# Substitutions in a minibinder against a Nitrospinota OmpA-like domain

The starting design is a 91-residue minibinder with one strand followed by helices. Its strand lies along a strand of the target, an OmpA-like domain-containing protein from Nitrospinota, while its helices cover an adjacent hydrophobic surface. All structures and binding outcomes here are computed, and none has been measured.

Target sequence: MKIEGHTDNAPIRTAHFPSNWELSASRAAEVARMLVTAGFPGEKLSIEGFAQYRPKIPNDSPQSRAVNRRIETVYQRGSVRKNMIDILRR

Starting design: QEPYFYFELPYPPNGELDESEIMLSFAKQLLGDPGFYVLARREKDPEARIVLEFFARALKKYAKLAKDPEVAADLRALRRDARAILEAMRQ

In silico complex, binder last:
Amino acid sequence: MKIEGHTDNAPIRTAHFPSNWELSASRAAEVARMLVTAGFPGEKLSIEGFAQYRPKIPNDSPQSRAVNRRIETVYQRGSVRKNMIDILRR
Amino acid sequence: QEPYFYFELPYPPNGELDESEIMLSFAKQLLGDPGFYVLARREKDPEARIVLEFFARALKKYAKLAKDPEVAADLRALRRDARAILEAMRQ
Repeated sequence: MKIEGHTDNAPIRTAHFPSNWELSASRAAEVARMLVTAGFPGEKLSIEGFAQYRPKIPNDSPQSRAVNRRIETVYQRGSVRKNMIDILRR
Repeated sequence: QEPYFYFELPYPPNGELDESEIMLSFAKQLLGDPGFYVLARREKDPEARIVLEFFARALKKYAKLAKDPEVAADLRALRRDARAILEAMRQ
């Protein structure tokens, strides 16, 4: 399971977070640490930070920036991939 | 790379994370997803079992820690849902 951190396009530079790269990665890591502390198997987790470069929607308003400030958890489907010949033909 | 289940949290609205709210959002979105339900019940996916076993343990803890009684009640209900799916996967 992957935990993905995302920011809006507001610039950040602090002692703790020199950029939105560190901010997004640090927030993903906080969620991962919470899950492991709660008993989730750590070997099943990975984190990624994307900074502002994967917006869900354009950063045109306070509302859209709030949408882009997010954590996504990506659960990849399990062991059996369907033999989807139709998918491959597309 | 499809389909994948995800949850979204505004970051940071007030600069602090409430772990019970995060856990509620995560469990609610995943257990409410028809695609996850199919993976667990029909395909008996071993990764879905791992997540459900995690919820069966963790949601009890976070229900006790929740400050909002509504959040606590929702976490307990989601734990019951997770346990029901686990039981169904044994059949």

Binder residues Y4 to E8 run beside target residues R70 to Q76, and binder E8 forms a salt bridge with target K56. Binder E19, I22, F26 and F54 rest against the target's M34 to F40 region. Each trial modifies the reference, the best design so far, and is compared with it.

## Trial 1: P10N

Binder P10, at the end of the strand, only grazes target R69. With asparagine there, predicted affinity increases, and the variant becomes the reference. The pose shifts, and N10 hydrogen-bonds to the backbone of target A66, V67 and R69. Its amide probably anchors the strand's end through bonds that proline cannot donate.

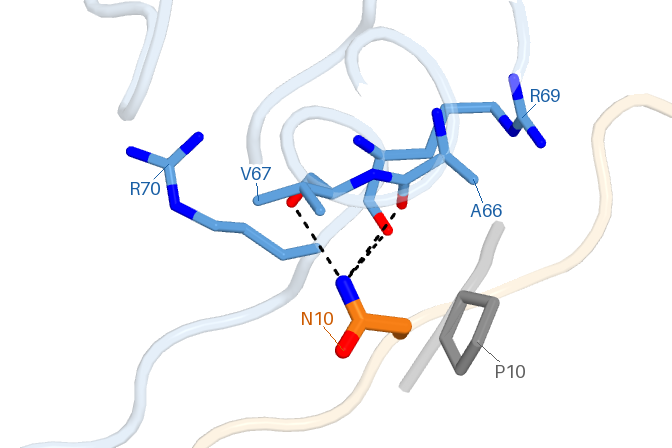
P10N beside target A66, V67, R69 and R70, with the old side chain gray, the new one orange and target residues blue. Dashes in these pictures mark polar contacts in a single prediction; some don't hold up in repeat predictions, and the text doesn't count them.

## Trial 2: L9K

Binder L9 pairs with target I71 through the backbone and also packs against it. The lysine variant is predicted to bind worse and is dropped. K9 keeps the pairing but loses the packing as the pose shifts. A charge is probably unwelcome beside this hydrophobic residue.

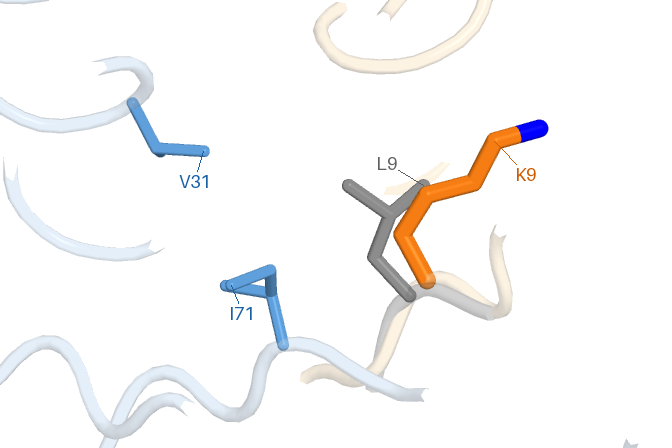
L9K with target V31 and I71.

## Trial 3: Y62R

Y62, in the binder's third helix, rests on target M34. Predicted affinity falls with arginine, so tyrosine stays. R62 finds no lasting contact, which suggests that the methionine is better covered by an aromatic ring than by a flexible, charged chain.

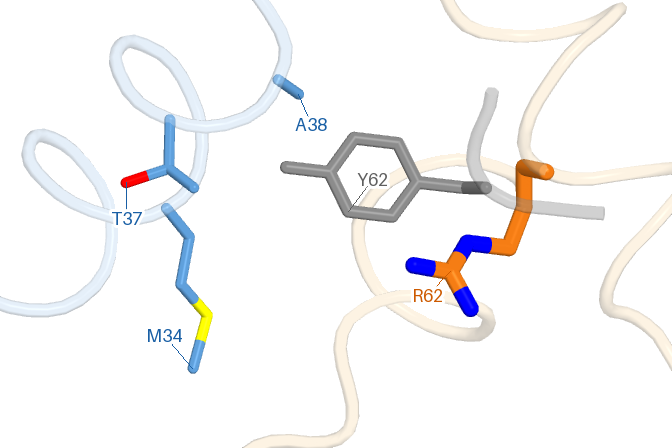
Y62R with target M34, T37 and A38.

## Trial 4: Y4K

Binder Y4 pairs with the backbone of target Y75 and lies against Y75, Q76 and R77. The variant is expected to be a weaker binder and is not kept. In a shifted pose, K4 touches only target V74, and binder Y6 loses its hold on target E72. A positive charge near target R77 may disturb this end of the strand.

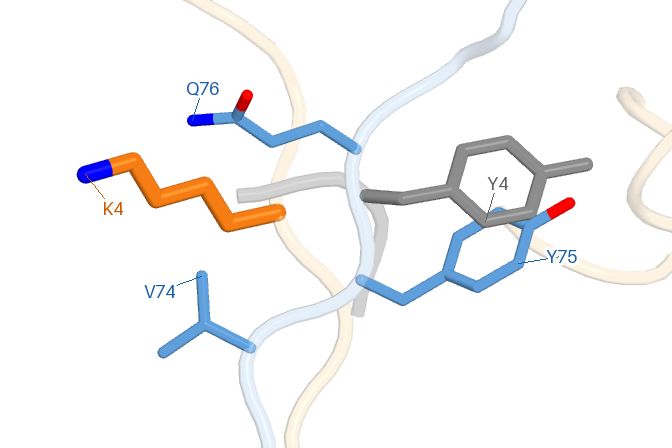
Y4K with target V74, Y75 and Q76, the old binder laid onto the new pose.

## Trial 5: F5H and F7M

On the binder strand, F5 and F7 pair with and pack against target Y75 and T73, respectively. Replacing both decreases predicted affinity, and the reference stands. M7 stays with T73, but H5 leaves Y75 for target E72 and V74. The lost pairing is a plausible cause, although the substitutions are not tested separately.

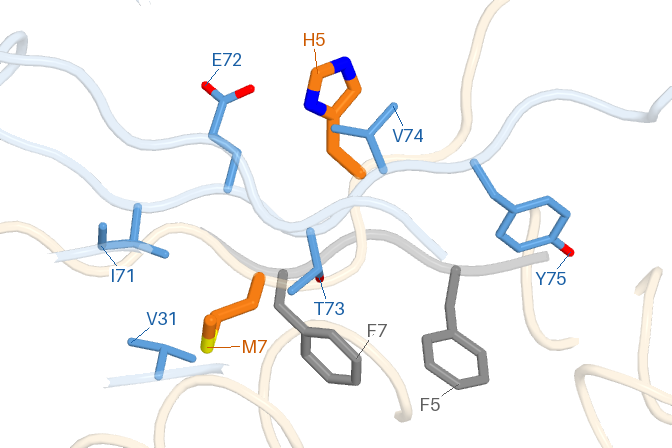
F5H and F7M with target V31 and I71 to Y75.

## Trial 6: E8D and I22E

Binder E8 bridges to target K56 and touches R70, close to the like-charged E72. I22, in the binder's first helix, packs against target M34. Predicted affinity falls sharply, and the pair is discarded. No reliable pose emerges, so there are no new contacts to interpret. The shorter aspartate might miss K56, or the new glutamate might put a charge on a hydrophobic surface.

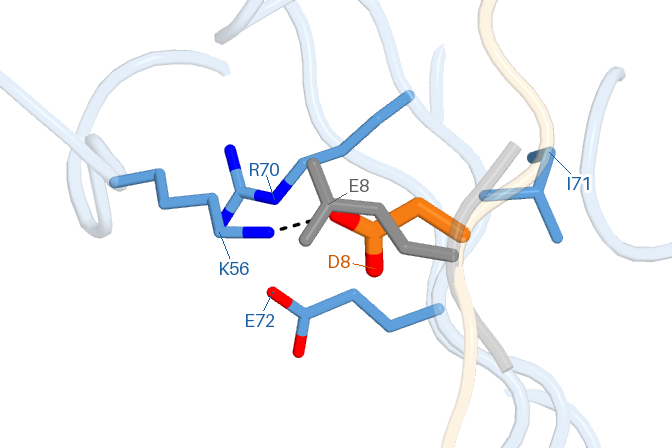
E8D with target K56, R70, I71 and E72.

## Trial 7: P12W and F54N

Binder loop residue P12 lightly brushes target R27 and R69, while F54, in the third helix, covers target L35, A38, G39 and F40. This variant is predicted to bind far worse and is set aside. Its placement on the target is uncertain. Removing a large ring from the hydrophobic patch is a likely cost, but tryptophan could also disrupt the loop.

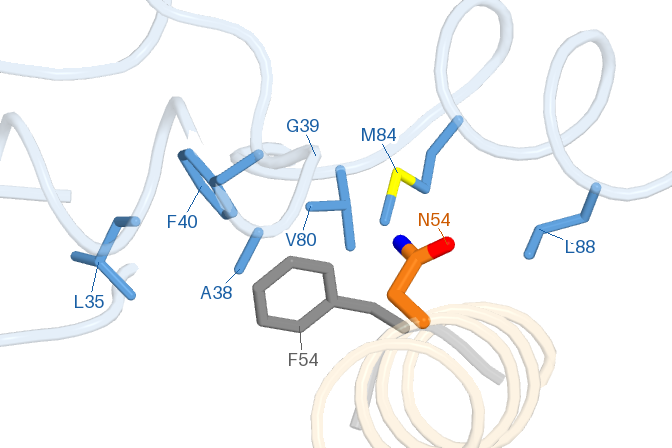
F54N with target L35, A38, G39, F40, V80, M84 and L88, the variant laid onto the earlier design's pose.

## Trial 8: F5W and Y11Q

Binder F5 pairs with target Y75. Binder Y11 packs among target R27, R69, R70 and I71 and hydrogen-bonds to H6 and R69. Predicted affinity decreases, leaving the reference unchanged. The pose moves, W5 touches Y75 without backbone pairing, and Q11 retains only the packing on R27 and I71. Lost hydrogen bonds at either position could be responsible.

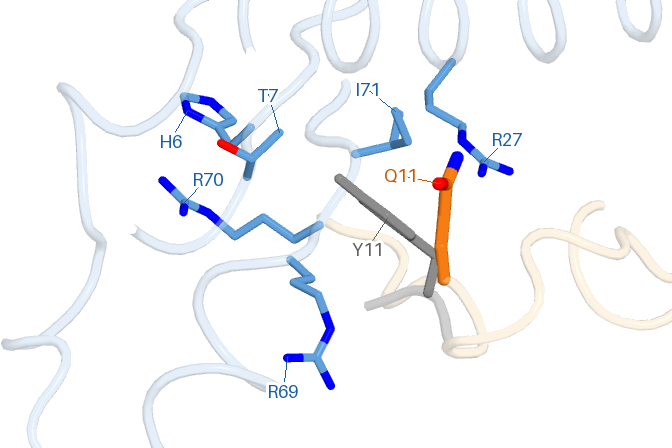
Y11Q with target H6, T7, R27, R69, R70 and I71.

## Trial 9: E8F and F26L

Binder E8 supplies the salt bridge to target K56, and F26, in the first helix, lies on target V31, M34 and L35. The double variant is expected to be a weaker binder and is not adopted. In the altered pose, F8 packs against target K56, R70 and E72 but cannot form a salt bridge, and the smaller L26 scarcely reaches the target. Both losses may contribute.

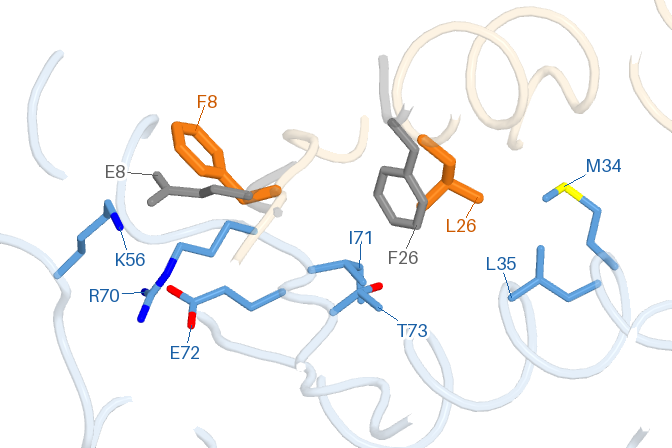
E8F and F26L with target M34, L35, K56 and R70 to T73.

## Trial 10: E8G and E19S

Binder E8, the partner of target K56, changes together with E19, a first-helix residue touching target M34. The result is a large decrease in predicted affinity, and neither substitution is kept. S19 still touches M34 in the shifted pose, whereas G8 only skims target I71 and E72. Glycine is the likelier cause, since it removes the salt bridge and tends to loosen strands, but it is not isolated.

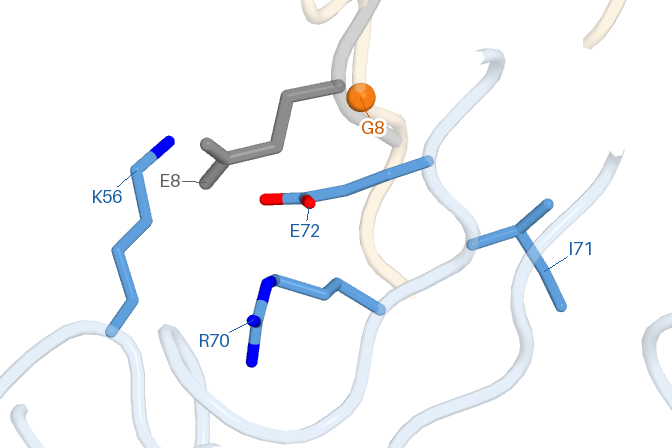
E8G with target K56, R70, I71 and E72.

## Trial 11: E8F and P13D

Phenylalanine again replaces binder E8 opposite target K56, this time with a change at loop residue P13, which rests on target R69. The variant is predicted to bind worse, so the reference holds. The pose shifts, and D13 gains a salt bridge to R69 but sits near the target's own D8. That repulsion and the missing K56 bridge may outweigh the gain.

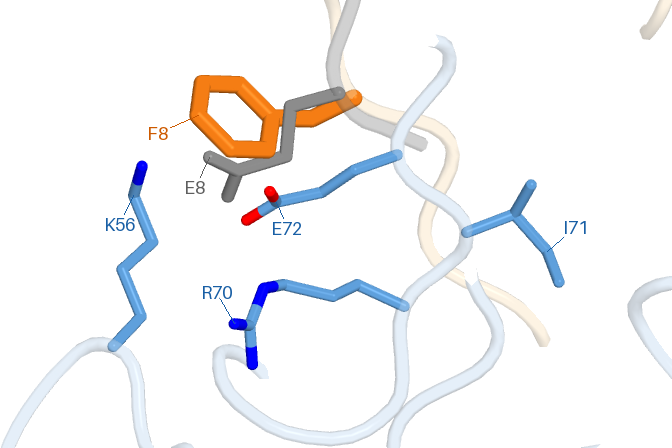
E8F with target K56, R70, I71 and E72.

## Trial 12: L9Y and I50E

Binder L9 pairs with and packs against target I71, and I50, in the third helix, touches target V80, M84 and I85. Predicted affinity rises, and both substitutions carry forward. Y9 keeps only the backbone pairing, and E50 has no persistent target contact, so the local contacts do not explain the gain. Tyrosine and lysine both lose the I71 packing, consistent with charge being the problem in L9K.

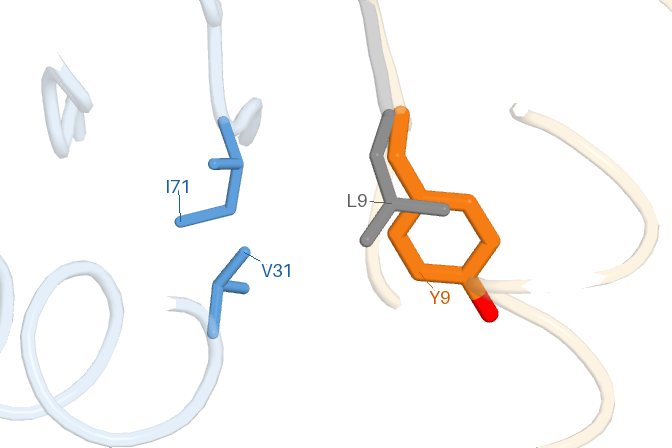
L9Y with target V31 and I71.

## Trial 13: V51L and K61H

In the binder's third helix, V51 touches target Y75 and K61 touches target T37. The variant is expected to be a stronger binder and becomes the reference. L51 and H61 keep the same partners, while binder M23 regains contact with target M34 and binder F5 and F26 lose some packing. A subtly better fit is possible, but neither substitution can be credited alone.

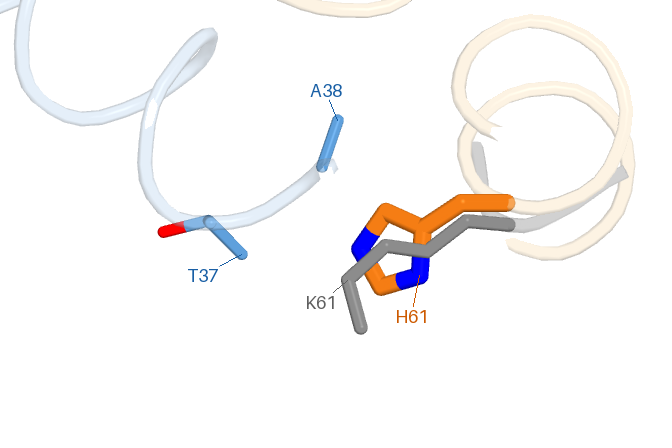
K61H with target T37 and A38.

## Trial 14: Y4I and N10Q

Binder Y4 pairs with target Y75 and packs against Y75 and R77, while binder N10 bonds to the backbone of target A66, V67 and R69. Predicted affinity is about the same, and the reference is retained. I4 reproduces the tyrosine's contacts, but Q10 merely touches V67. Either the asparagine's hydrogen bonds are dispensable here or isoleucine offsets their loss.

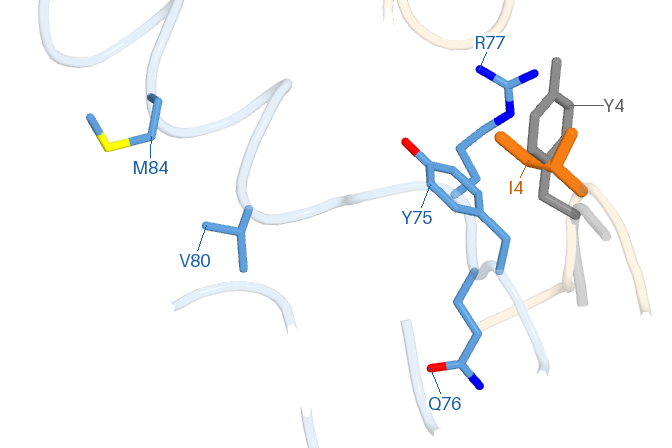
Y4I with target Y75, Q76, R77, V80 and M84.

## Trial 15: E43I

E43, in the binder's second helix, touches target I87. Isoleucine leaves predicted affinity essentially unchanged and is not taken up. I43 contacts target M84 instead, apparently exchanging one peripheral contact for another.

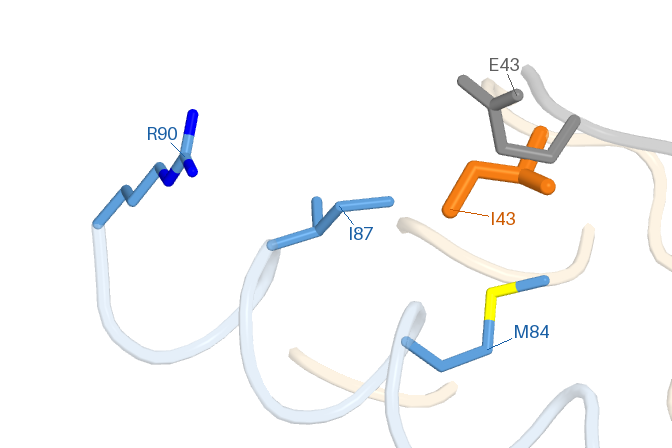
E43I with target M84, I87 and R90.

## Trial 16: P3N and Q29D

Binder P3, just before the strand, touches target V74, and Q29, in the first helix, has no stable target contact. The variant is predicted to bind better, and both substitutions are kept. N3 forms backbone hydrogen bonding with target R77 and packs on V80, while D29 stays clear of the target. Binder Y4 moves from target Y75 to V74, and F5 packs on Y75 and R77. Replacing proline frees a backbone NH and probably extends the pairing, though D29 may contribute indirectly.

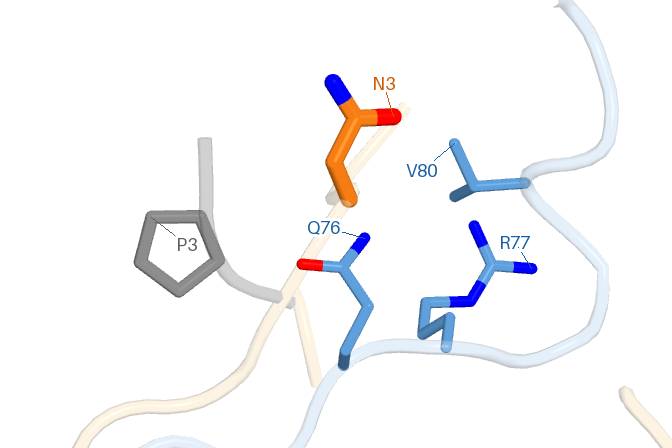
P3N with target Q76, R77 and V80, the old binder laid onto the new pose.

## The final design

The best design carries P3N, L9Y, P10N, Q29D, I50E, V51L and K61H. It is predicted to bind far better than the starting design, and its interface is modelled with confidence.

Final sequence: QENYFYFEYNYPPNGELDESEIMLSFAKDLLGDPGFYVLARREKDPEARELLEFFARALKHYAKLAKDPEVAADLRALRRDARAILEAMRQ

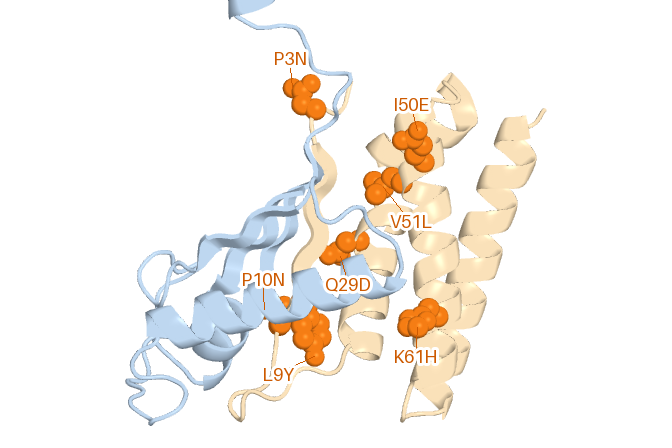
The final complex, with the target pale blue, the binder pale orange and side chains that differ from the start as orange spheres.

## What the target wants from a binder

The predictions favor continuous backbone pairing, with binder positions 3, 5, 7, 9 and 11 opposite target R77, Y75, T73, I71 and R69. Asparagine appears to suit positions 3 and 10 better than proline, though the evidence is direct only at 10. The favored strand and adjoining loop have uncharged side chains at 4 and 9, aromatic rings at 5, 7 and 11, and glutamate at 8 to reach target K56. Every variant lacking that glutamate is predicted to bind worse, although each carries a second substitution.

On the helices, the predictions favor hydrophobic cover for target V31, M34 and L35 to F40, supplied by binder I22, F26, F54 and Y62. Binder L51 and H61 fit against target Y75 and T37, while positions 43 and 50 seem tolerant. The changes to avoid are positive charges at binder positions 4, 9 and 62 and, less certainly, smaller or polar replacements at 11, 22, 26 and 54.